# Nanobody replacements at the SarZ interface

The starting design was a nanobody (VHH) modelled against SarZ, an HTH-type transcriptional regulator from Clostridiaceae. Every structure and outcome here came from comparing computer predictions, not from measurement.

Target sequence: MEKHDIGKTLFTIHRYFRLFLNYKLKNYELSSAEFLVLLVMIKKDGLSQESINKGLQFDKGFLAKVAKSLENKGYIIRKINQEDRRAYRLFLTDKAKTFIPEIFKILNEWDDTILEGMTKKEMEILNNALDKMLKRVVIKYKKAKEEL

Starting nanobody: QVQLVETGGGLVQTGGSLRLSCKASGRTDDIYSMGWFRQAPGKERDFVAKIWWSGELKTYADSVKGRFTISRDNASNMVYLLMNNLKPEDTAVYYCAASELPFGSPRSTAGYDYWGQGTQVTVSS

The two are predicted to dock like this:
Amino acid sequence: MEKHDIGKTLFTIHRYFRLFLNYKLKNYELSSAEFLVLLVMIKKDGLSQESINKGLQFDKGFLAKVAKSLENKGYIIRKINQEDRRAYRLFLTDKAKTFIPEIFKILNEWDDTILEGMTKKEMEILNNALDKMLKRVVIKYKKAKEEL
Amino acid sequence: QVQLVETGGGLVQTGGSLRLSCKASGRTDDIYSMGWFRQAPGKERDFVAKIWWSGELKTYADSVKGRFTISRDNASNMVYLLMNNLKPEDTAVYYCAASELPFGSPRSTAGYDYWGQGTQVTVSS
């Protein structure tokens, strides 16, 4: 496999994932960006916007708009950080928590589509490779930020 | 940065139970998940269970589903592995691990940034 095809393939798969999310989320009046913010928060609640964005790498102003939209829709609330009153931490509401099963249903439907026909062994190899790739990218960007 | 310390290992008979504990200390702000791996003599470290920091999302290896329970104390940096109905093939050194990955499927060792020293679990016939 030629190395330059990996990046193009990942990009194309991601484009179709965002189209899929927009289609599935239409009836919930949620954007794919809002869905991704919720997905981070279901894994670790009580994060600052900056911390949420470490995993998403959105433009800072765009993330702020997405977070505000989720707050207006009742999916998240802001609480003042007790140790830094200028900092907010974001928490899922009960409405967001009730939506969690639907989030995983949507994700499972996507996974079923793109993994159809793969063996258990193939999926294990794929997951391991993707974890290695993700770790290397995260480490590289962390290191680059510290050196700047 | 992050230190992980396992406790609770020991010797137990087939069908018995053990509860492993893992305390995370240091800079835990960027930890998204914690999990357990195990290594039998002469084998690679195998995934056992993982829990996301929120405490509600859990994943298990097929070989331990229904027998093992991973949990996290809401108020602490403690993660537990309750192991019921233990079998001789569960004999291994059990390692606590922590991951800074906010996405992905960290079932492989490559997805984990920090590791404990391990605790021995021995299941006799």

Numbering runs sequentially along each chain, not by an antibody scheme. The nanobody's CDR1 and CDR2 loops gathered around target K43 and K44. In CDR3, F103 lay against target L39, V40 and L56, while neighbouring residues followed the target helix bearing N128, D131, L134 and K135.

## 1. F103→I + P106→R + A110→R

This variant behaved as a severely compromised binder in the predictions. In CDR3, isoleucine 103 left target L39, V40 and L56 for L134. R106 formed a salt bridge with target D131, but R110 brought positive charge near target K132, and binder S108 lost its hydrogen bonds. These costs may have outweighed the new bridge.

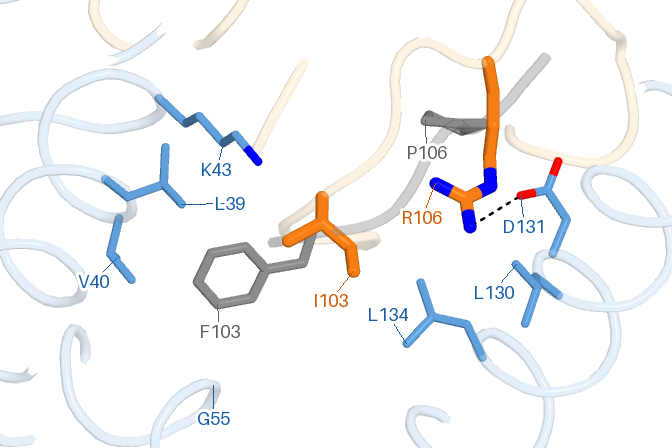
F103→I and P106→R near target L39, V40, D131 and L134, with old side chains gray, new ones orange and target residues blue. Here and below, any dashes link polar atoms that lie close in one sampled model; some don't hold up in repeat predictions, and the text doesn't count them.

## 2. W53→R + E56→R + S108→T

What these replacements did was reduce predicted binding. In CDR2, R53 kept its backbone hydrogen bond to target K43 but put a possibly repulsive charge beside target K44. R56 only grazed the target, and T108 hydrogen-bonded to target D131 but no longer to N128.

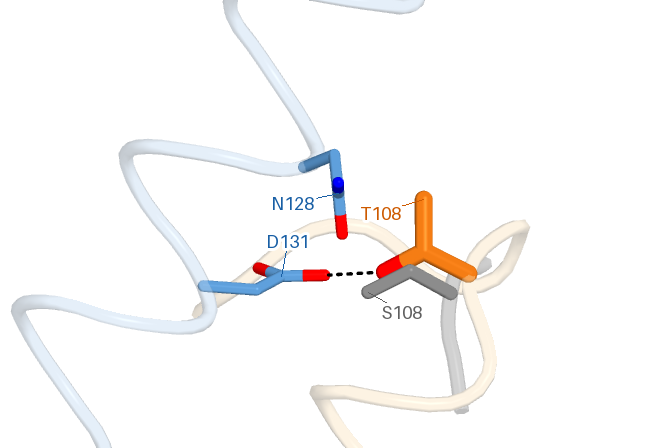
S108→T with target N128 and D131.

## 3. E56→L + P102→V + G111→L

This variant was a keeper, predicted to bind better, and became the parent sequence. V102 retained the backbone hydrogen bond to target K43 and added contact with V40. L111 reached target D131, L134 and K135, where glycine had made no steady contact; binder L56 brushed target I42 and I100. The added nonpolar surface plausibly offset losses elsewhere, including binder D62's salt bridge to target K120.

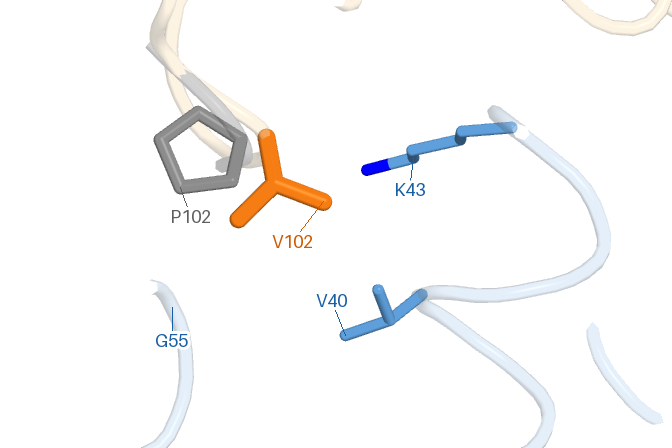
P102→V with target V40, K43 and G55.

## 4. Y32→G + E100→D

In summary, the pair was a large predicted setback. The CDR1 tyrosine had covered target V40, K44 and L47, whereas glycine made only glancing contact. D100 preserved the salt bridge to target K142, so the missing ring was the likelier cause.

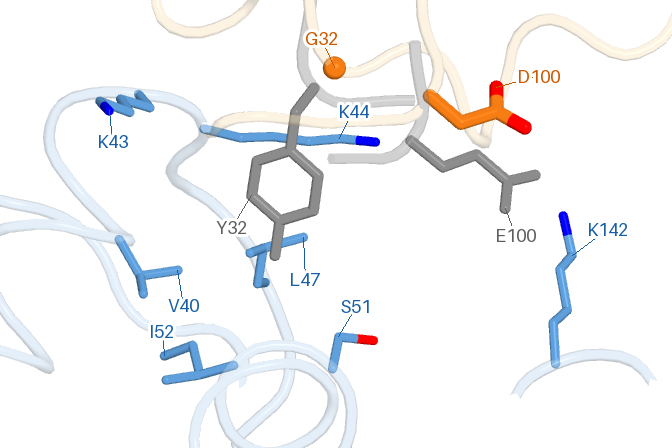
Y32→G and E100→D with target V40, K44, L47 and K142.

## 5. W52→H + Y112→D

This variant lost much of its predicted affinity. H52 in CDR2 still rested against target K43, and D112 gained a backbone hydrogen bond to target K135 where tyrosine had no steady contact. The contacts did not explain the drop.

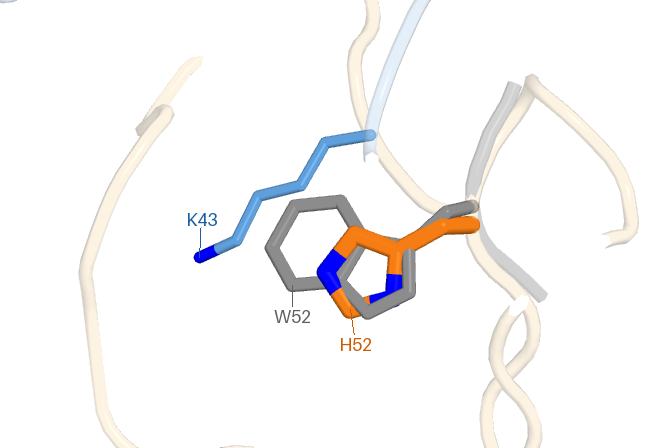
W52→H with target K43.

## 6. S108→N + Y112→E

The prediction for this pair was affinity parity, and the parent sequence stayed. N108 hydrogen-bonded to target D131, which serine had simply touched, and E112 skimmed target K135. Binder D113 gained a salt bridge to that lysine, but binder L101 and L111 left target L134, perhaps cancelling the gains.

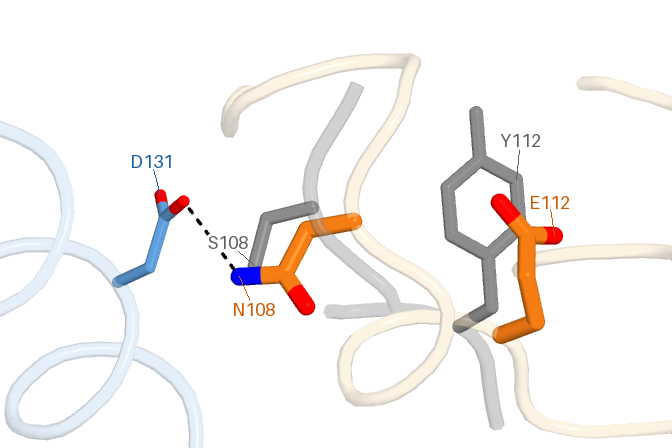
S108→N and Y112→E with target D131.

## 7. Y32→W + L101→Y

This variant behaved as an improved binder in the model and became the parent sequence. W32 kept tyrosine's contacts with target V40, K44 and L47 and added K43. Y101 added target K135 to leucine's L134 and V138. Broad rings can lie along the hydrocarbon stems of lysines, which may have helped at either position.

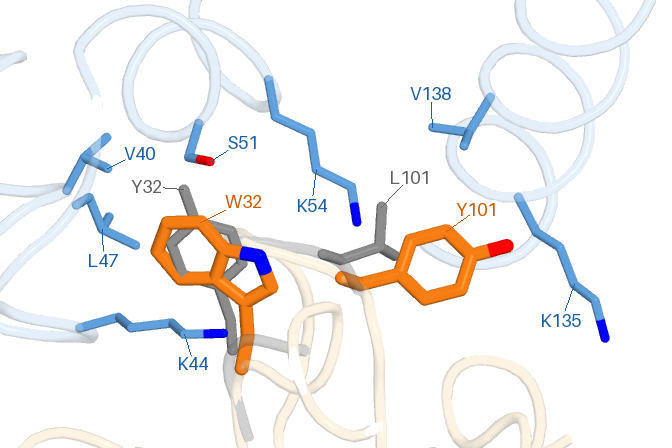
Y32→W and L101→Y with target V40, K44, L47, K135 and V138.

## 8. D29→Y + Y101→V + S105→D

What this set did was sharply reduce predicted binding. No reliable binding arrangement emerged, so the new contacts were unknown. In the parent sequence, Y101 had covered target L134, K135 and V138, and the backbones of D29 and S105 had bonded to target K44 and D131. Shrinking the ring or placing aspartate beside D131 could each have hurt.

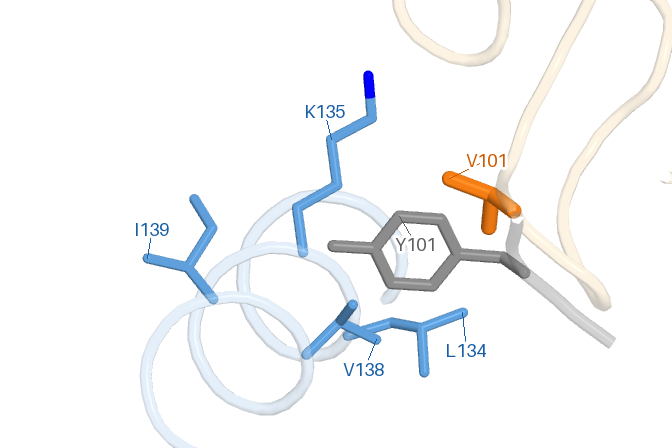
Y101→V with target L134, K135, V138 and I139.

## 9. D29→W + L57→F + F103→I

This variant was one to drop, predicted to bind far worse. W29 kept the backbone bond to target K44, while F57 held target F104 but lost I42. As in design 1, I103 moved to target L134, here abandoning L39, V40 and G55. That patch seemed to need phenylalanine's shape as well as its hydrophobicity.

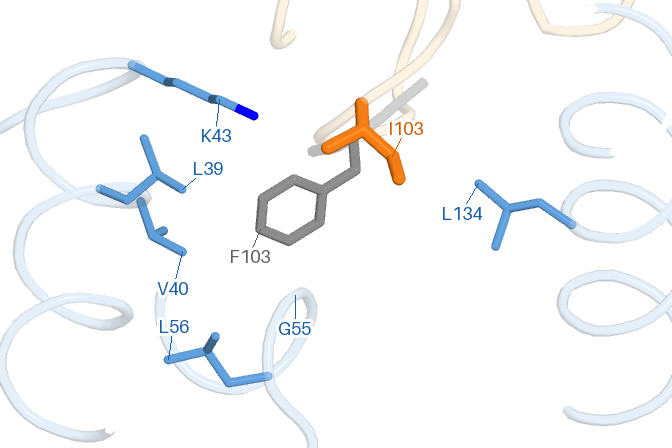
F103→I with target L39, V40, G55 and L134.

## 10. W32→Y + W53→R + S108→T

Taken together, these were a predicted setback. Returning to tyrosine at 32 gave up target V40 and K43, and R53 again set like charge beside target K44. T108 gained a hydrogen bond to target D131 and touched L134 and K135, but binder Y101 lost those last two partners.

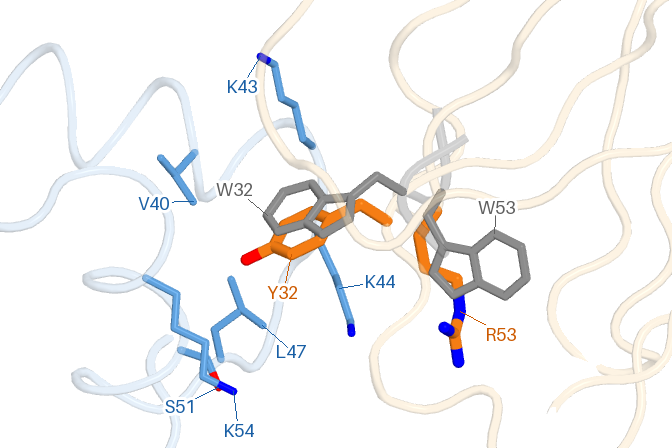
W32→Y and W53→R with target V40, K43, K44 and L47.

## 11. W53→R + Y101→T + T109→P

This variant lost predicted affinity. T101 only grazed target L134, giving up tyrosine's reach to K135 and V138, and position 109 had no steady contact before or after. R53 once more sat by target K44. Every design carrying it had declined, consistent with repulsion, though it was never tested alone.

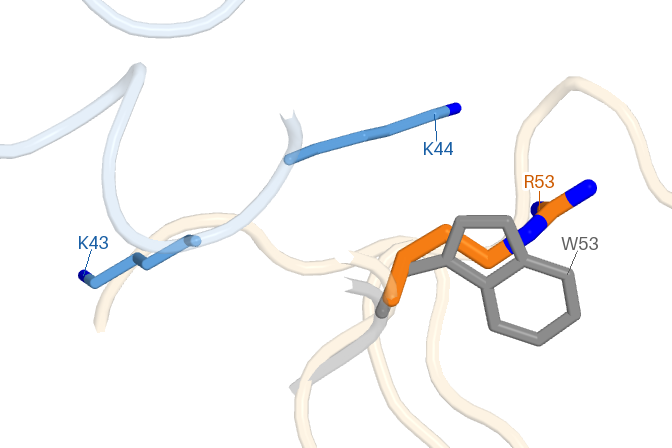
W53→R with target K43 and K44.

## 12. W32→L + F103→H + S105→Y

The result for this trio was a predicted affinity loss. Of tryptophan's target partners, L32 kept only K44. The more polar H103 withdrew from target L39, V40 and G55. Y105 retained its backbone bond to target D131 and reached E124 and N127, apparently too little to replace the lost packing.

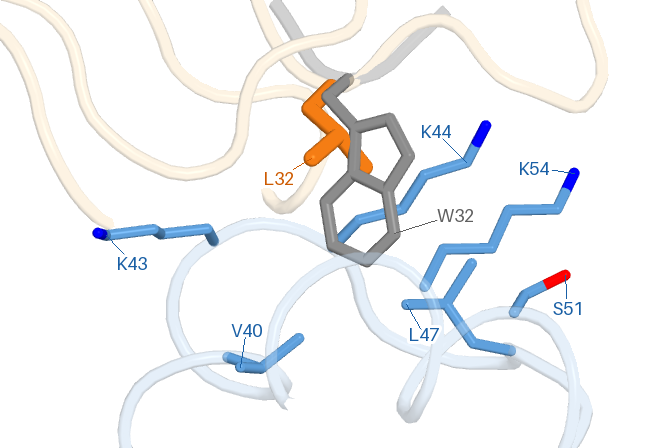
W32→L with target V40, K43, K44 and L47.

## 13. L56→W + G104→L + A110→P

This variant behaved as a compromised binder in the predictions. W56 made fuller contact than leucine, meeting target I42, L92, K97 and I100. However, L104 found no steady partner, and P110, lacking an amide hydrogen, lost alanine's backbone bond to target K135. Replacing flexible glycine and adding proline may have strained CDR3, masking any benefit from tryptophan.

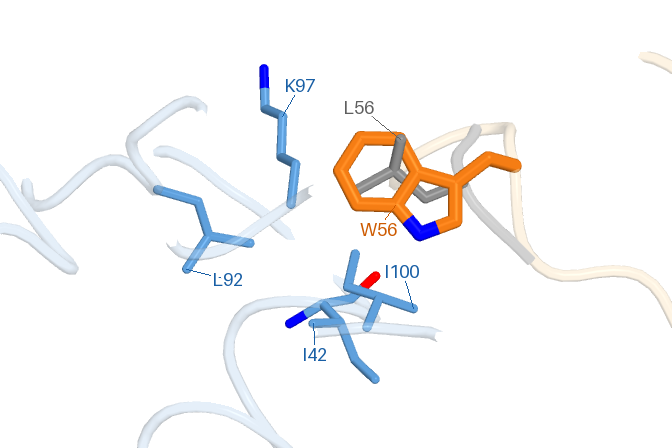
L56→W with target I42, L92, K97 and I100.

## 14. S54→V + Y101→K + V102→R

What these replacements did was cut predicted binding steeply, leaving no dependable model of the complex. Valine removed the hydroxyl with which S54 had bonded to the backbone of target I42 and K43. Y101 and V102 had lain by target K135 and K43 respectively, so positive charges there were plausibly unwelcome too.

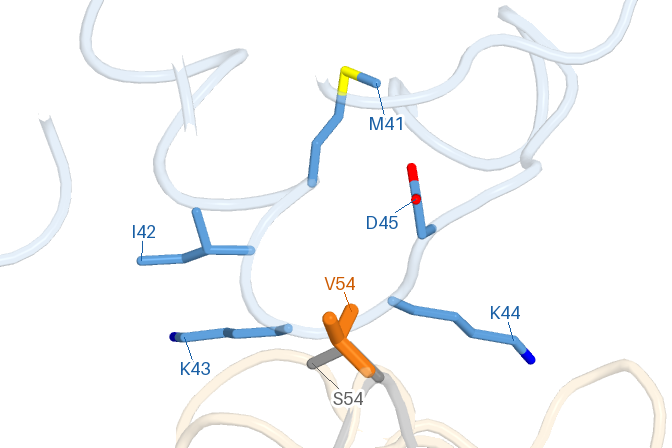
S54→V, laid onto the earlier design's pose, with target I42, K43 and K44.

## 15. L57→I + P106→A + S108→G

This variant was worth keeping, with better predicted binding, and became the parent sequence. I57 preserved contact with target I42 and F104, while G108 loosened contact with target D131. A106 gained a backbone hydrogen bond to D131, which proline could not donate, and binder S105 added a side-chain bond to it. This fuller bonding may explain the gain, although no replacement was isolated.

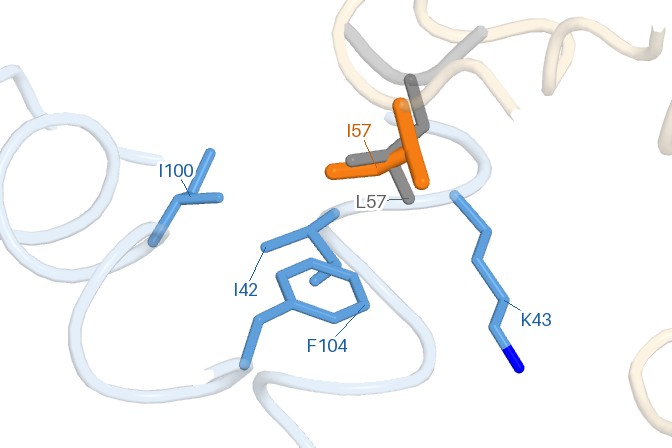
L57→I with target I42, K43, I100 and F104.

## 16. I57→L + F103→L + G104→L

In summary, these were a large predicted setback. L57 kept isoleucine's partners, and L104 merely brushed target K43, where glycine had skimmed D131 and L134. L103 lost target L39, V40, G55 and L56, again suggesting that an aliphatic side chain could not stand in for the ring.

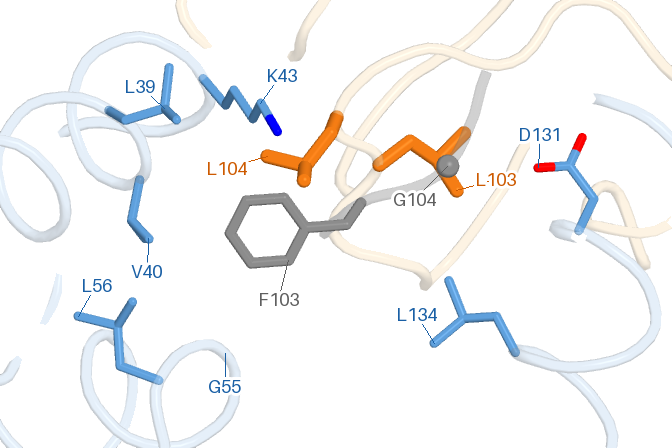
F103→L and G104→L with target L39, V40, K43, G55 and L56.

## The best design

Design 15 was best overall, with a confidently modelled interface and far better predicted binding than the start. It carried Y32→W + E56→L + L57→I + L101→Y + P102→V + P106→A + S108→G + G111→L.

Final nanobody: QVQLVETGGGLVQTGGSLRLSCKASGRTDDIWSMGWFRQAPGKERDFVAKIWWSGLIKTYADSVKGRFTISRDNASNMVYLLMNNLKPEDTAVYYCAASEYVFGSARGTALYDYWGQGTQVTVSS

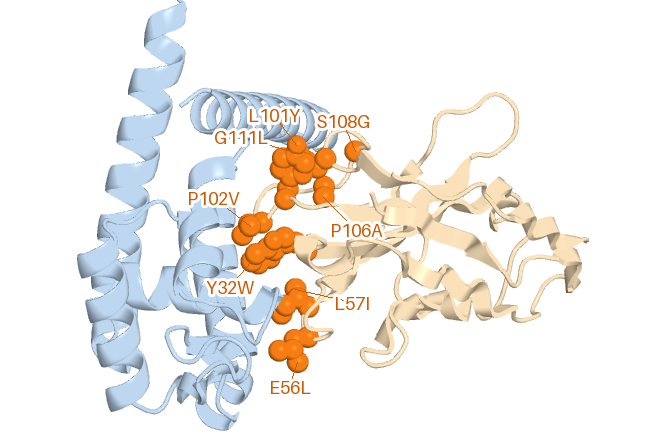
The final complex, with the target pale blue, the binder pale orange and side chains differing from the start as orange spheres.

## What SarZ wants from a binder

Although replacements were only tested in groups, the predictions favored aromatic binder residues at key sites: F103 against target L39, V40, G55 and L56; W32 across target V40, K43, K44 and L47; W52 and W53 by target K43 and K44; and Y101 along target K135 and V138. Aliphatic side chains suited binder positions 56, 57, 102 and 111.

They also favored small residues for hydrogen bonding: binder S54 to the backbone of target I42 and K43, and binder S105 and A106 to target D131. Binder D62 and D113 supplied salt bridges to target K120 and K135.

The predictions argued against shrinking the rings at binder positions 32 and 101, replacing F103, and adding positive charge beside the target's lysines. More tentatively, they disfavored bulk at binder position 104 and proline at 106 or 110, where the backbone formed hydrogen bonds.